User: A phenylalanine on a helix, with methionines and lysines nearby, marks this site on a DUF1858 domain-containing protein from the Terrabacteria group. My binder is an antibody Fv.

Target: MKKTIDLKMTVNEIVKAYPEVAEIMKELGFENITDPKMIATVGRFMTIEKGAAMKKIDLDKIKETFKERGFEIK

Starting design: VH: QVQLVQSGAEVKKPGASVKVSCKASGYTFDDYAMHWVRQAPGQGLEWMGRIVTFVGKTKYAPRLQDRVTMTRDTSTSTVYMELSSLRSEDTAVYYCARLDFYYFTLDYWGQGTTVTVSS VL: DVVMTQSPLSLPVTLGQPASISCKSSQSLLLMKEDVSLNWFQQRPGQSPRRLIYEASKRDSGVPDRFSGSGSGTDFTLKISRVEAEDVGVYYCMQISVDLSTFGQGTRLEIK

Folding the sequences together gives this model.
Amino acid sequence: MKKTIDLKMTVNEIVKAYPEVAEIMKELGFENITDPKMIATVGRFMTIEKGAAMKKIDLDKIKETFKERGFEIK
Amino acid sequence: QVQLVQSGAEVKKPGASVKVSCKASGYTFDDYAMHWVRQAPGQGLEWMGRIVTFVGKTKYAPRLQDRVTMTRDTSTSTVYMELSSLRSEDTAVYYCARLDFYYFTLDYWGQGTTVTVSS
Amino acid sequence: DVVMTQSPLSLPVTLGQPASISCKSSQSLLLMKEDVSLNWFQQRPGQSPRRLIYEASKRDSGVPDRFSGSGSGTDFTLKISRVEAEDVGVYYCMQISVDLSTFGQGTRLEIK
């Protein structure tokens, strides 16, 4: 089954679909949002795209890492 | 030190608009949301709405949604609440309050801004 | 819309005696689709509201342990074990959700 991420989805939606994404995001530098309680609250509004802009994390590096981990990016 | 400092008192005529500011300091502005709450003289607290600062998403109380607009300026860490078509019943103290997403609660409040609507 | 109903609306209390304030929601806060938190705020005369209790029962830092919150679902209670003069003010419960948030009407606590 092909795993697909839309970077306009909220973090909450993505982690519900693919729980392993929380750890990948933590490795990429998303420390606060990856706490399960923060995913349940802030994660209802936050997207990977917006979080990357706020934390100044290279969005292309994020996409590449997800592709390396078997995800298709929309 | 978390602080929410609101703009000064306003006196307005019916039909006008008012825009109240709430300047945040002492924390990462984009990690929170801001709620607006008002209190007419001798009355209880009324929730007006909130803005999620990092995405600019708003939700307004249904009674006010056609007259209230909330915006933010991330470069100055400031949230604004604008209320249009003012009536005498809009006379109130207007508060901003910070939403802590972790506990989903209002942990810090501004000092309040008195808006008086009179002819 | 979730309606929060407090009782009593006026609560005269003798110094040193306990006080209890009820807050009832029109819908169970456990059964709502989005996460909801029950909060209690204190507003002393002439001041901004101050958080007392969050998540129904957790005391804010600096709030004396004579204050306690309890309840879940539809029924919530704020208790003051021994009322002191500084406790005079209005107490509000509030449900806070991702959608709409709602205050109770407030309970005015006074020393009789």
């Amino acid at each position: 089954m092909k795993k697909t991420i839309d970077l306009k989805m909220t973090v909450n939606e993505i982690v519900k679909a693919y729980p392993e994404v929380a750890e990948i995001m933590k490795e990429l530098g998303f420390e606060n949002i990856t706490d399960p309680k923060m995913i349940a609250t802030v994660g209802r509004f936050m997207t990977i795209e917006k979080g990357a802009a706020m934390k100044k994390i290279d969005l292309d590096k994020i996409k590449e890492t997800f592709k390396e981990r078997g995800f298709e990016i929309k | 030190q978390v602080q929410l400092v609101q703009s000064g008192a306003e006196v307005k005529k019916p039909g006008a608009s008012v825009k109240v500011s709430c300047k945040a300091s002492g924390y990462t502005f984009d990690d929170y949301a801001m709620h607006w709450v008002r209190q007419a003289p001798g009355q209880g607290l009324e929730w007006m709405g909130r803005i999620v600062t990092f995405v600019g998403k708003t939700k307004y109380a249904p009674r006010l949604q056609d007259r209230v607009t909330m915006t933010r300026d991330t470069s100055t860490s400031t949230v604004y609440m604008e209320l249009s078509s003012l009536r005498s019943e809009d006379t109130a103290v207007y508060y901003c309050a910070r939403l802590d997403f972790y506990y989903f609660t209002l942990d810090y409040w501004g000092q309040g801004t008195t808006v008086t609507v009179s002819s | 819309d979730v309606v929060m109903t407090q009782s009593p609306l006026s609560l005269p209390v003798t110094l040193g005696q306990p006080a209890s304030i009820s807050c009832k929601s029109s819908q169970s806060l456990l059964l709502m689709k989005e996460d909801v938190s029950l909060n209690w705020f204190q507003q002393r005369p002439g001041q901004s509201p101050r958080r007392l209790i969050y998540e129904a029962s957790k005391r804010d830092s600096g709030v004396p342990d004579r204050f306690s919150g309890s309840g879940s679902g539809t029924d919530f209670t704020l208790k003051i074990s021994r009322v002191e003069a500084e406790d005079v003010g209005v107490y509000y419960c509030m449900q806070i959700s991702v959608d709409l948030s709602t205050f109770g009407q407030g309970t005015r606590l006074e020393i009789k």

How should I read your answers?

Expert: Every structure and binding effect here is computed rather than measured. H: and L: mark the binder's heavy and light chains, and unprefixed residues are the target's. Numbering runs sequentially along each chain, not by an antibody scheme. The template is the best design so far.

User: Is the L:Asp35 to Ile variant worse at binding than the starting design?

Expert: No, it's predicted to be better, and it becomes the template. In CDR-L1, the aspartate only grazes Ala40 and Arg44, whereas isoleucine rests against Ala40 and Thr41. Their methyl groups probably suit a nonpolar neighbor better than a charged one.

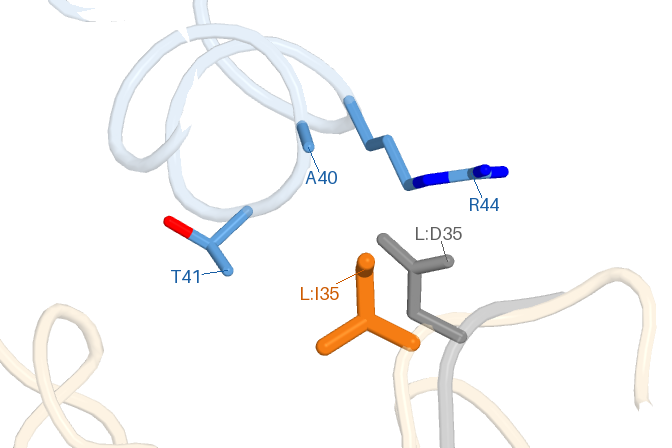
L:Asp35 to Ile beside Ala40, Thr41 and Arg44, with the old side chain gray, the new one orange and target residues blue. Each close-up shows one of several predicted models, with close polar atoms joined by dashes; only those that persist from model to model count as bonds in the text.

User: Is H:Tyr102 to Lys expected to enhance or reduce affinity?

Expert: It's expected to reduce it sharply, so the template stands. This CDR-H3 tyrosine lies against Lys37 and Met38 and makes a backbone hydrogen bond to Lys37. The variant cannot be placed reliably, but losing the ring and bringing a positive charge near Lys37 are plausible causes.

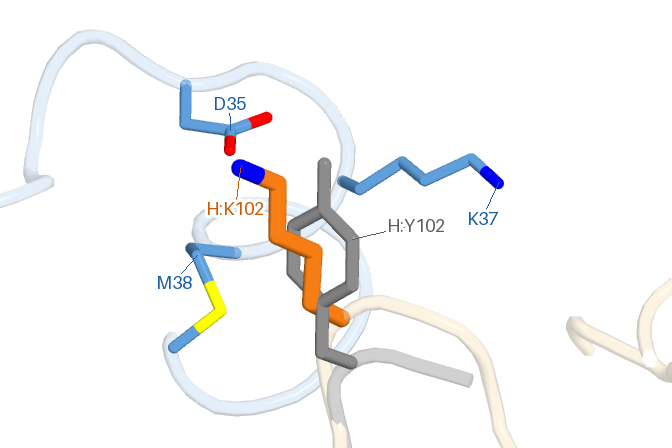
H:Tyr102 to Lys, with Asp35, Lys37 and Met38.

User: Can you tell me whether H:Asp30 to Leu with L:Ile35 to Pro damages the interface?

Expert: No, the pair is predicted to benefit binding, and both replacements join the template. In CDR-H1, leucine settles against the hydrophobic Met54, which aspartate hardly reaches. Proline keeps isoleucine's contacts with Ala40 and Thr41. The added packing may explain the gain, though neither replacement can be credited alone.

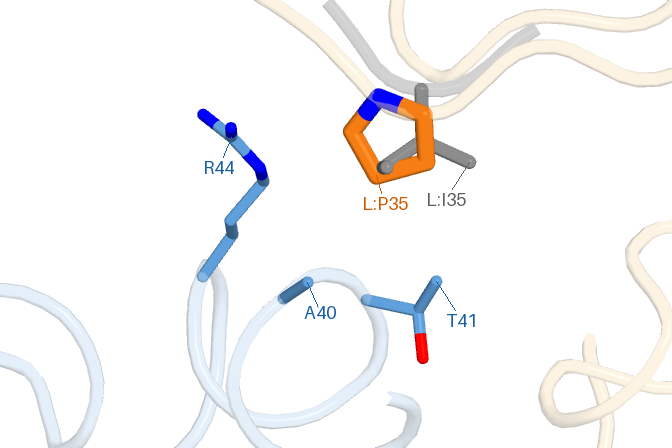
L:Ile35 to Pro, with Ala40, Thr41 and Arg44.

User: Does the H:Phe104 to Leu variant bind worse than the template?

Expert: No, its modelled binding is better, and the leucine is kept. Either side chain meets Thr41 from CDR-H3. Elsewhere, H:Arg50 gains contact with Phe45, L:Val98 trades Arg44 for Thr41, and L:Pro35 loses Thr41. The smaller residue may let neighboring loops settle more comfortably.

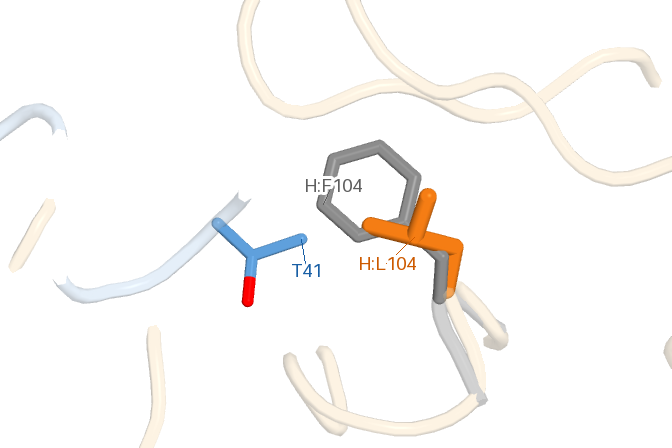
H:Phe104 to Leu, with Thr41.

User: Should H:Tyr102 to Gly raise or lower affinity?

Expert: It's expected to lower it, so tyrosine stays. With no side chain, glycine scarcely reaches Lys37 and Met38. H:Phe101 picks up Met38 and L:Glu34 forms a salt bridge with Arg44, but these apparently cannot make up for the missing ring.

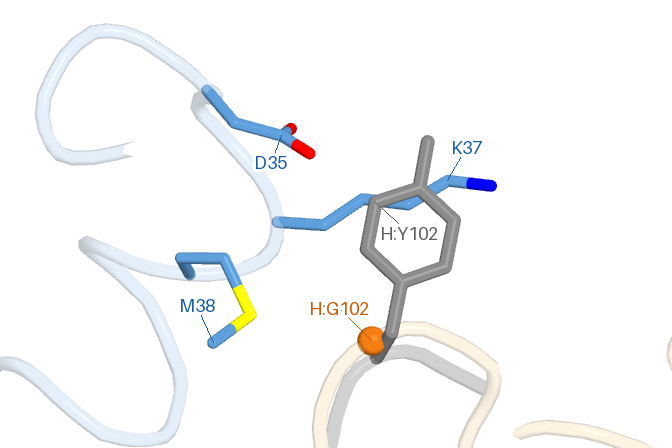
H:Tyr102 to Gly, with Asp35, Lys37 and Met38.

User: Does H:Phe54 to Trp damage the interface?

Expert: No, binding is predicted to hold about level, and the template is unchanged. At this CDR-H2 position, both rings nestle among Val42, Phe45, Met46 and Met54, with a backbone hydrogen bond to Lys50. Tryptophan adds a hydrogen bond to the backbone of Phe45. Nearby contacts come and go, with H:Leu30 losing Met54, so gains and losses may cancel.

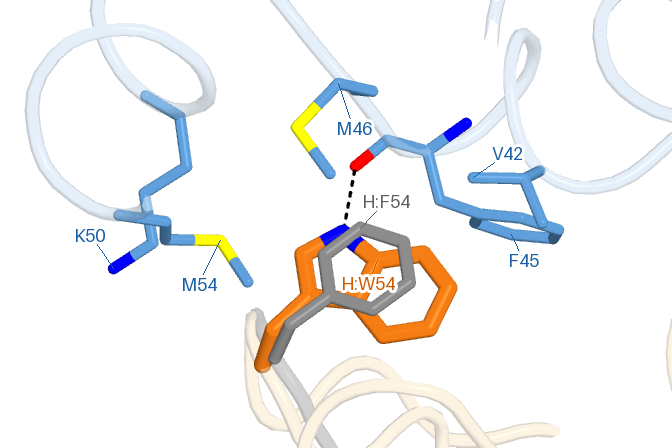
H:Phe54 to Trp, with Val42, Phe45, Met46, Lys50 and Met54.

User: Is the H:Phe54 to Tyr design a worse binder than the template?

Expert: Yes, it's predicted to be far worse, and it is dropped. Tyrosine touches Met46, Lys50 and Met54 and hydrogen-bonds to the backbone of Lys50, but gives up Val42 and Phe45. Its hydroxyl needs a polar partner, which may pull the ring out of its hydrophobic seat.

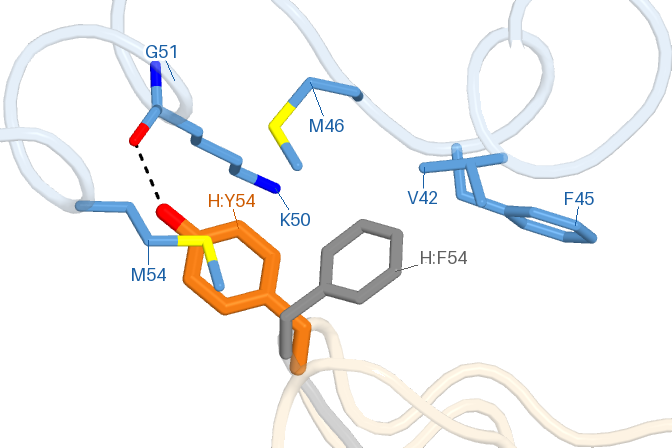
H:Phe54 to Tyr, with Val42, Phe45, Met46, Lys50 and Met54.

User: Is L:Val98 to Ile affinity-enhancing or affinity-reducing?

Expert: It's expected to be neither, so valine remains. From CDR-L3, valine already contacts Thr41 and Phe45, and the longer isoleucine also reaches Arg44. A few other contacts form while H:Arg50 leaves Phe45. Valine seems large enough for this spot.

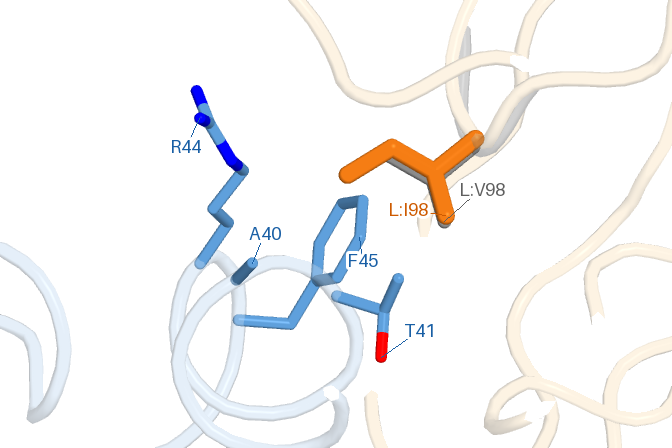
L:Val98 to Ile, with Ala40, Thr41, Arg44 and Phe45.

User: Would H:Phe54 to Leu together with L:Glu55 to Thr harm the interface?

Expert: Yes, predicted binding suffers, and neither is kept. Leucine meets Met46, Lys50 and Met54 but loses Val42, Phe45 and the backbone hydrogen bond. In CDR-L2, threonine gives up glutamate's salt bridge to Lys37 and finds no lasting partner. Either loss could be responsible.

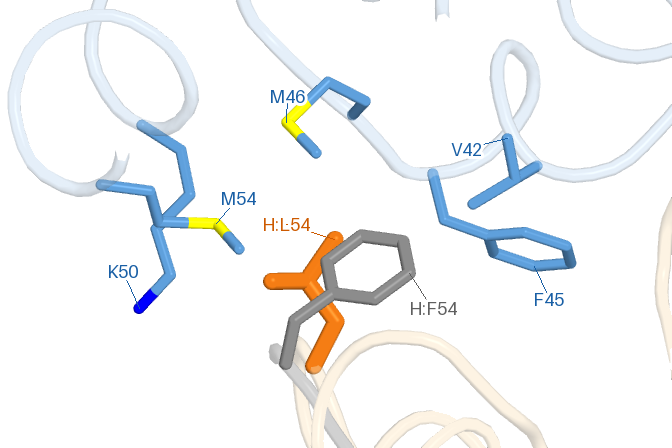
H:Phe54 to Leu, with Val42, Phe45, Met46, Lys50 and Met54.

User: Is the H:Phe101 to Gln variant worse at binding than the template?

Expert: Yes, far worse by prediction, so phenylalanine stays. This CDR-H3 residue covers Thr41 and Val42 and makes a backbone hydrogen bond to Thr41. The variant has no trustworthy modelled position, so I can only infer that a polar amide is a poor substitute for the ring.

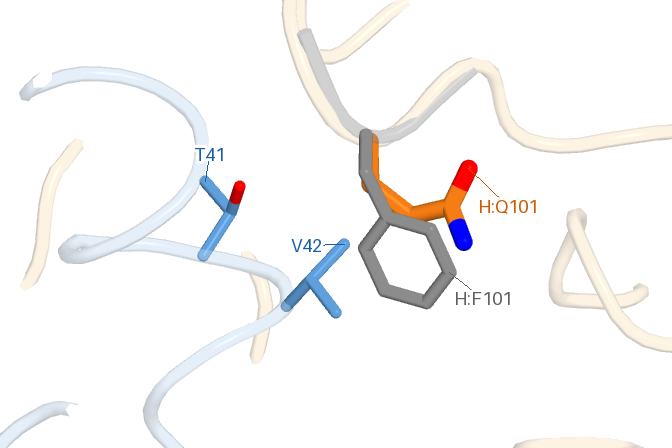
H:Phe101 to Gln, overlaid on the template's pose, with Thr41 and Val42.

User: Is H:Tyr102 to Ser plus L:Glu34 to Arg expected to enhance or reduce affinity?

Expert: It's expected to reduce it greatly, and the template stands. Serine only brushes Lys37 and Met38, where tyrosine packs. In CDR-L1, arginine still touches Arg44 but sets two positive charges side by side. Both look unfavorable, and this design alone cannot separate them.

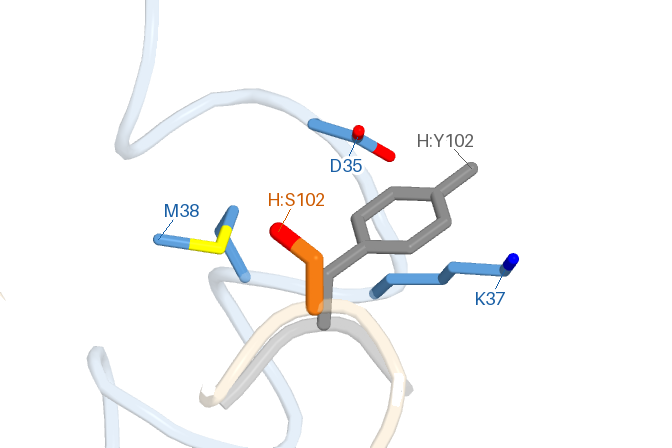
H:Tyr102 to Ser, with Asp35, Lys37 and Met38.

User: Can you tell me whether H:Arg50 to Leu damages the interface?

Expert: No, computed binding holds, though without a gain arginine stays. This CDR-H2 arginine leans on Phe45, while leucine makes no consistent contact with the target. That suggests the arginine's contact contributes little.

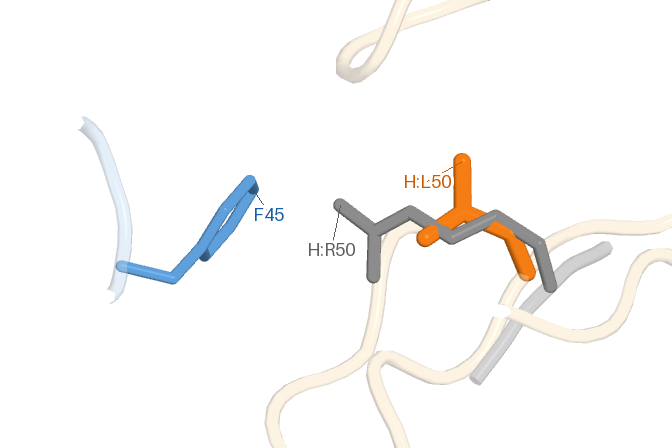
H:Arg50 to Leu, with Phe45.

User: Does the H:Arg50 to Met design bind worse than the template?

Expert: No, they're predicted to be comparable, and the template is unchanged. Methionine is long and flexible like arginine, but uncharged, and it only skims Phe45. Neither the charge nor close packing seems necessary here.

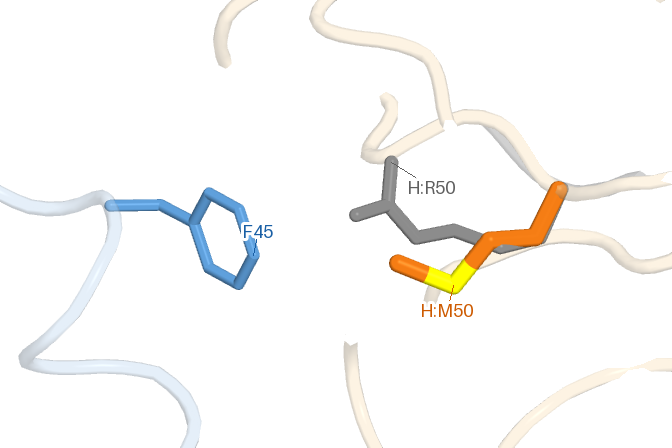
H:Arg50 to Met, with Phe45.

User: Should H:Val52 to Ala with H:Phe54 to Pro raise or lower affinity?

Expert: It's expected to lower it steeply, so both are dropped. In the template, H:Val52 touches Phe45 and H:Phe54 fills the adjoining hydrophobic patch. No dependable complex emerges for the variant. Both replacements remove nonpolar surface, and proline may distort CDR-H2, but their shares are unknown.

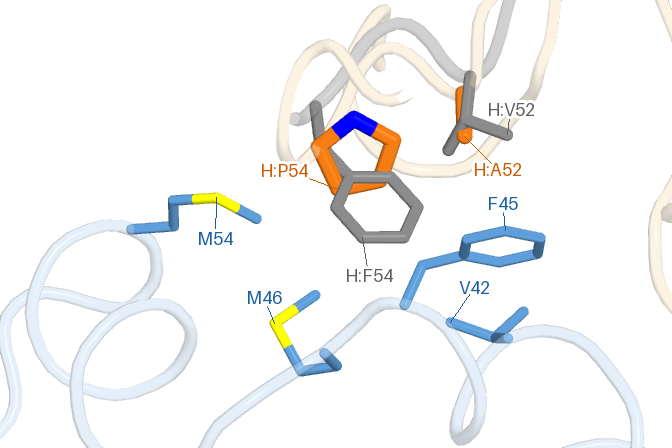
H:Val52 to Ala and H:Phe54 to Pro, with Val42, Phe45, Met46 and Met54.

User: Does H:Tyr102 to Ser by itself damage the interface?

Expert: Yes, modelled binding suffers badly, and tyrosine stays. Serine all but loses Lys37 and Met38, and a new salt bridge from L:Glu34 to Arg44 does not compensate. Serine thus suffices for a large predicted loss without L:Glu34 to Arg. The contacts don't explain why it fares worse than glycine.

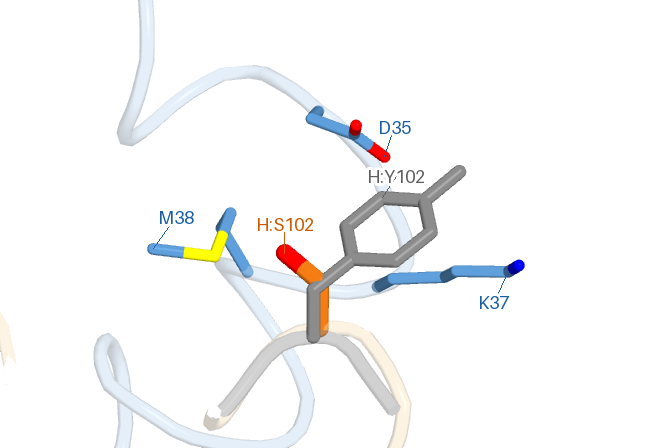
H:Tyr102 to Ser, with Asp35, Lys37 and Met38.

User: Which design is best overall?

Expert: It combines H:Asp30 to Leu, H:Phe104 to Leu and L:Asp35 to Pro. It is predicted to bind far better than the start, with a confidently modelled interface.

Its sequence: VH: QVQLVQSGAEVKKPGASVKVSCKASGYTFLDYAMHWVRQAPGQGLEWMGRIVTFVGKTKYAPRLQDRVTMTRDTSTSTVYMELSSLRSEDTAVYYCARLDFYYLTLDYWGQGTTVTVSS VL: DVVMTQSPLSLPVTLGQPASISCKSSQSLLLMKEPVSLNWFQQRPGQSPRRLIYEASKRDSGVPDRFSGSGSGTDFTLKISRVEAEDVGVYYCMQISVDLSTFGQGTRLEIK

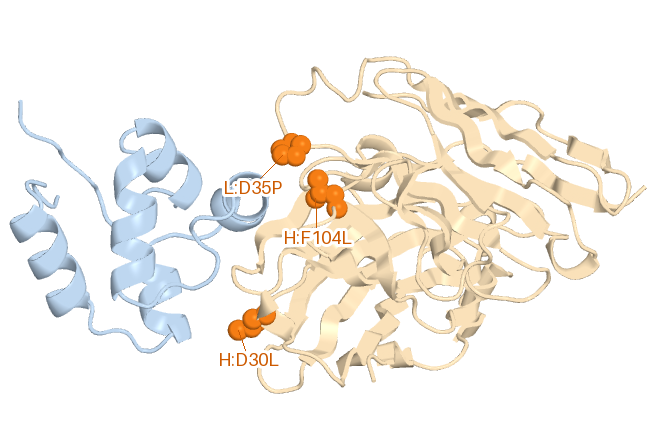
The whole final complex, with the target pale blue, the binder pale orange and side chains that differ from the start as orange spheres.

User: What does this target want from a binder?

Expert: The predictions favor three aromatic anchors: H:Phe54 among Val42, Phe45, Met46 and Met54, where tryptophan also serves; H:Phe101 on Thr41 and Val42; and H:Tyr102 against Lys37 and Met38. Around them, they favor modest nonpolar side chains, as in H:Leu30, H:Leu104 and L:Pro35, though the first and last are assessed only together. Acidic residues facing Lys37 and Arg44 look worth keeping, but that evidence also comes from paired replacements. H:Arg50 tolerates leucine or methionine, and L:Val98 tolerates isoleucine.

They argue against trading the anchors for small, polar or charged residues, and against even an added hydroxyl on H:Phe54.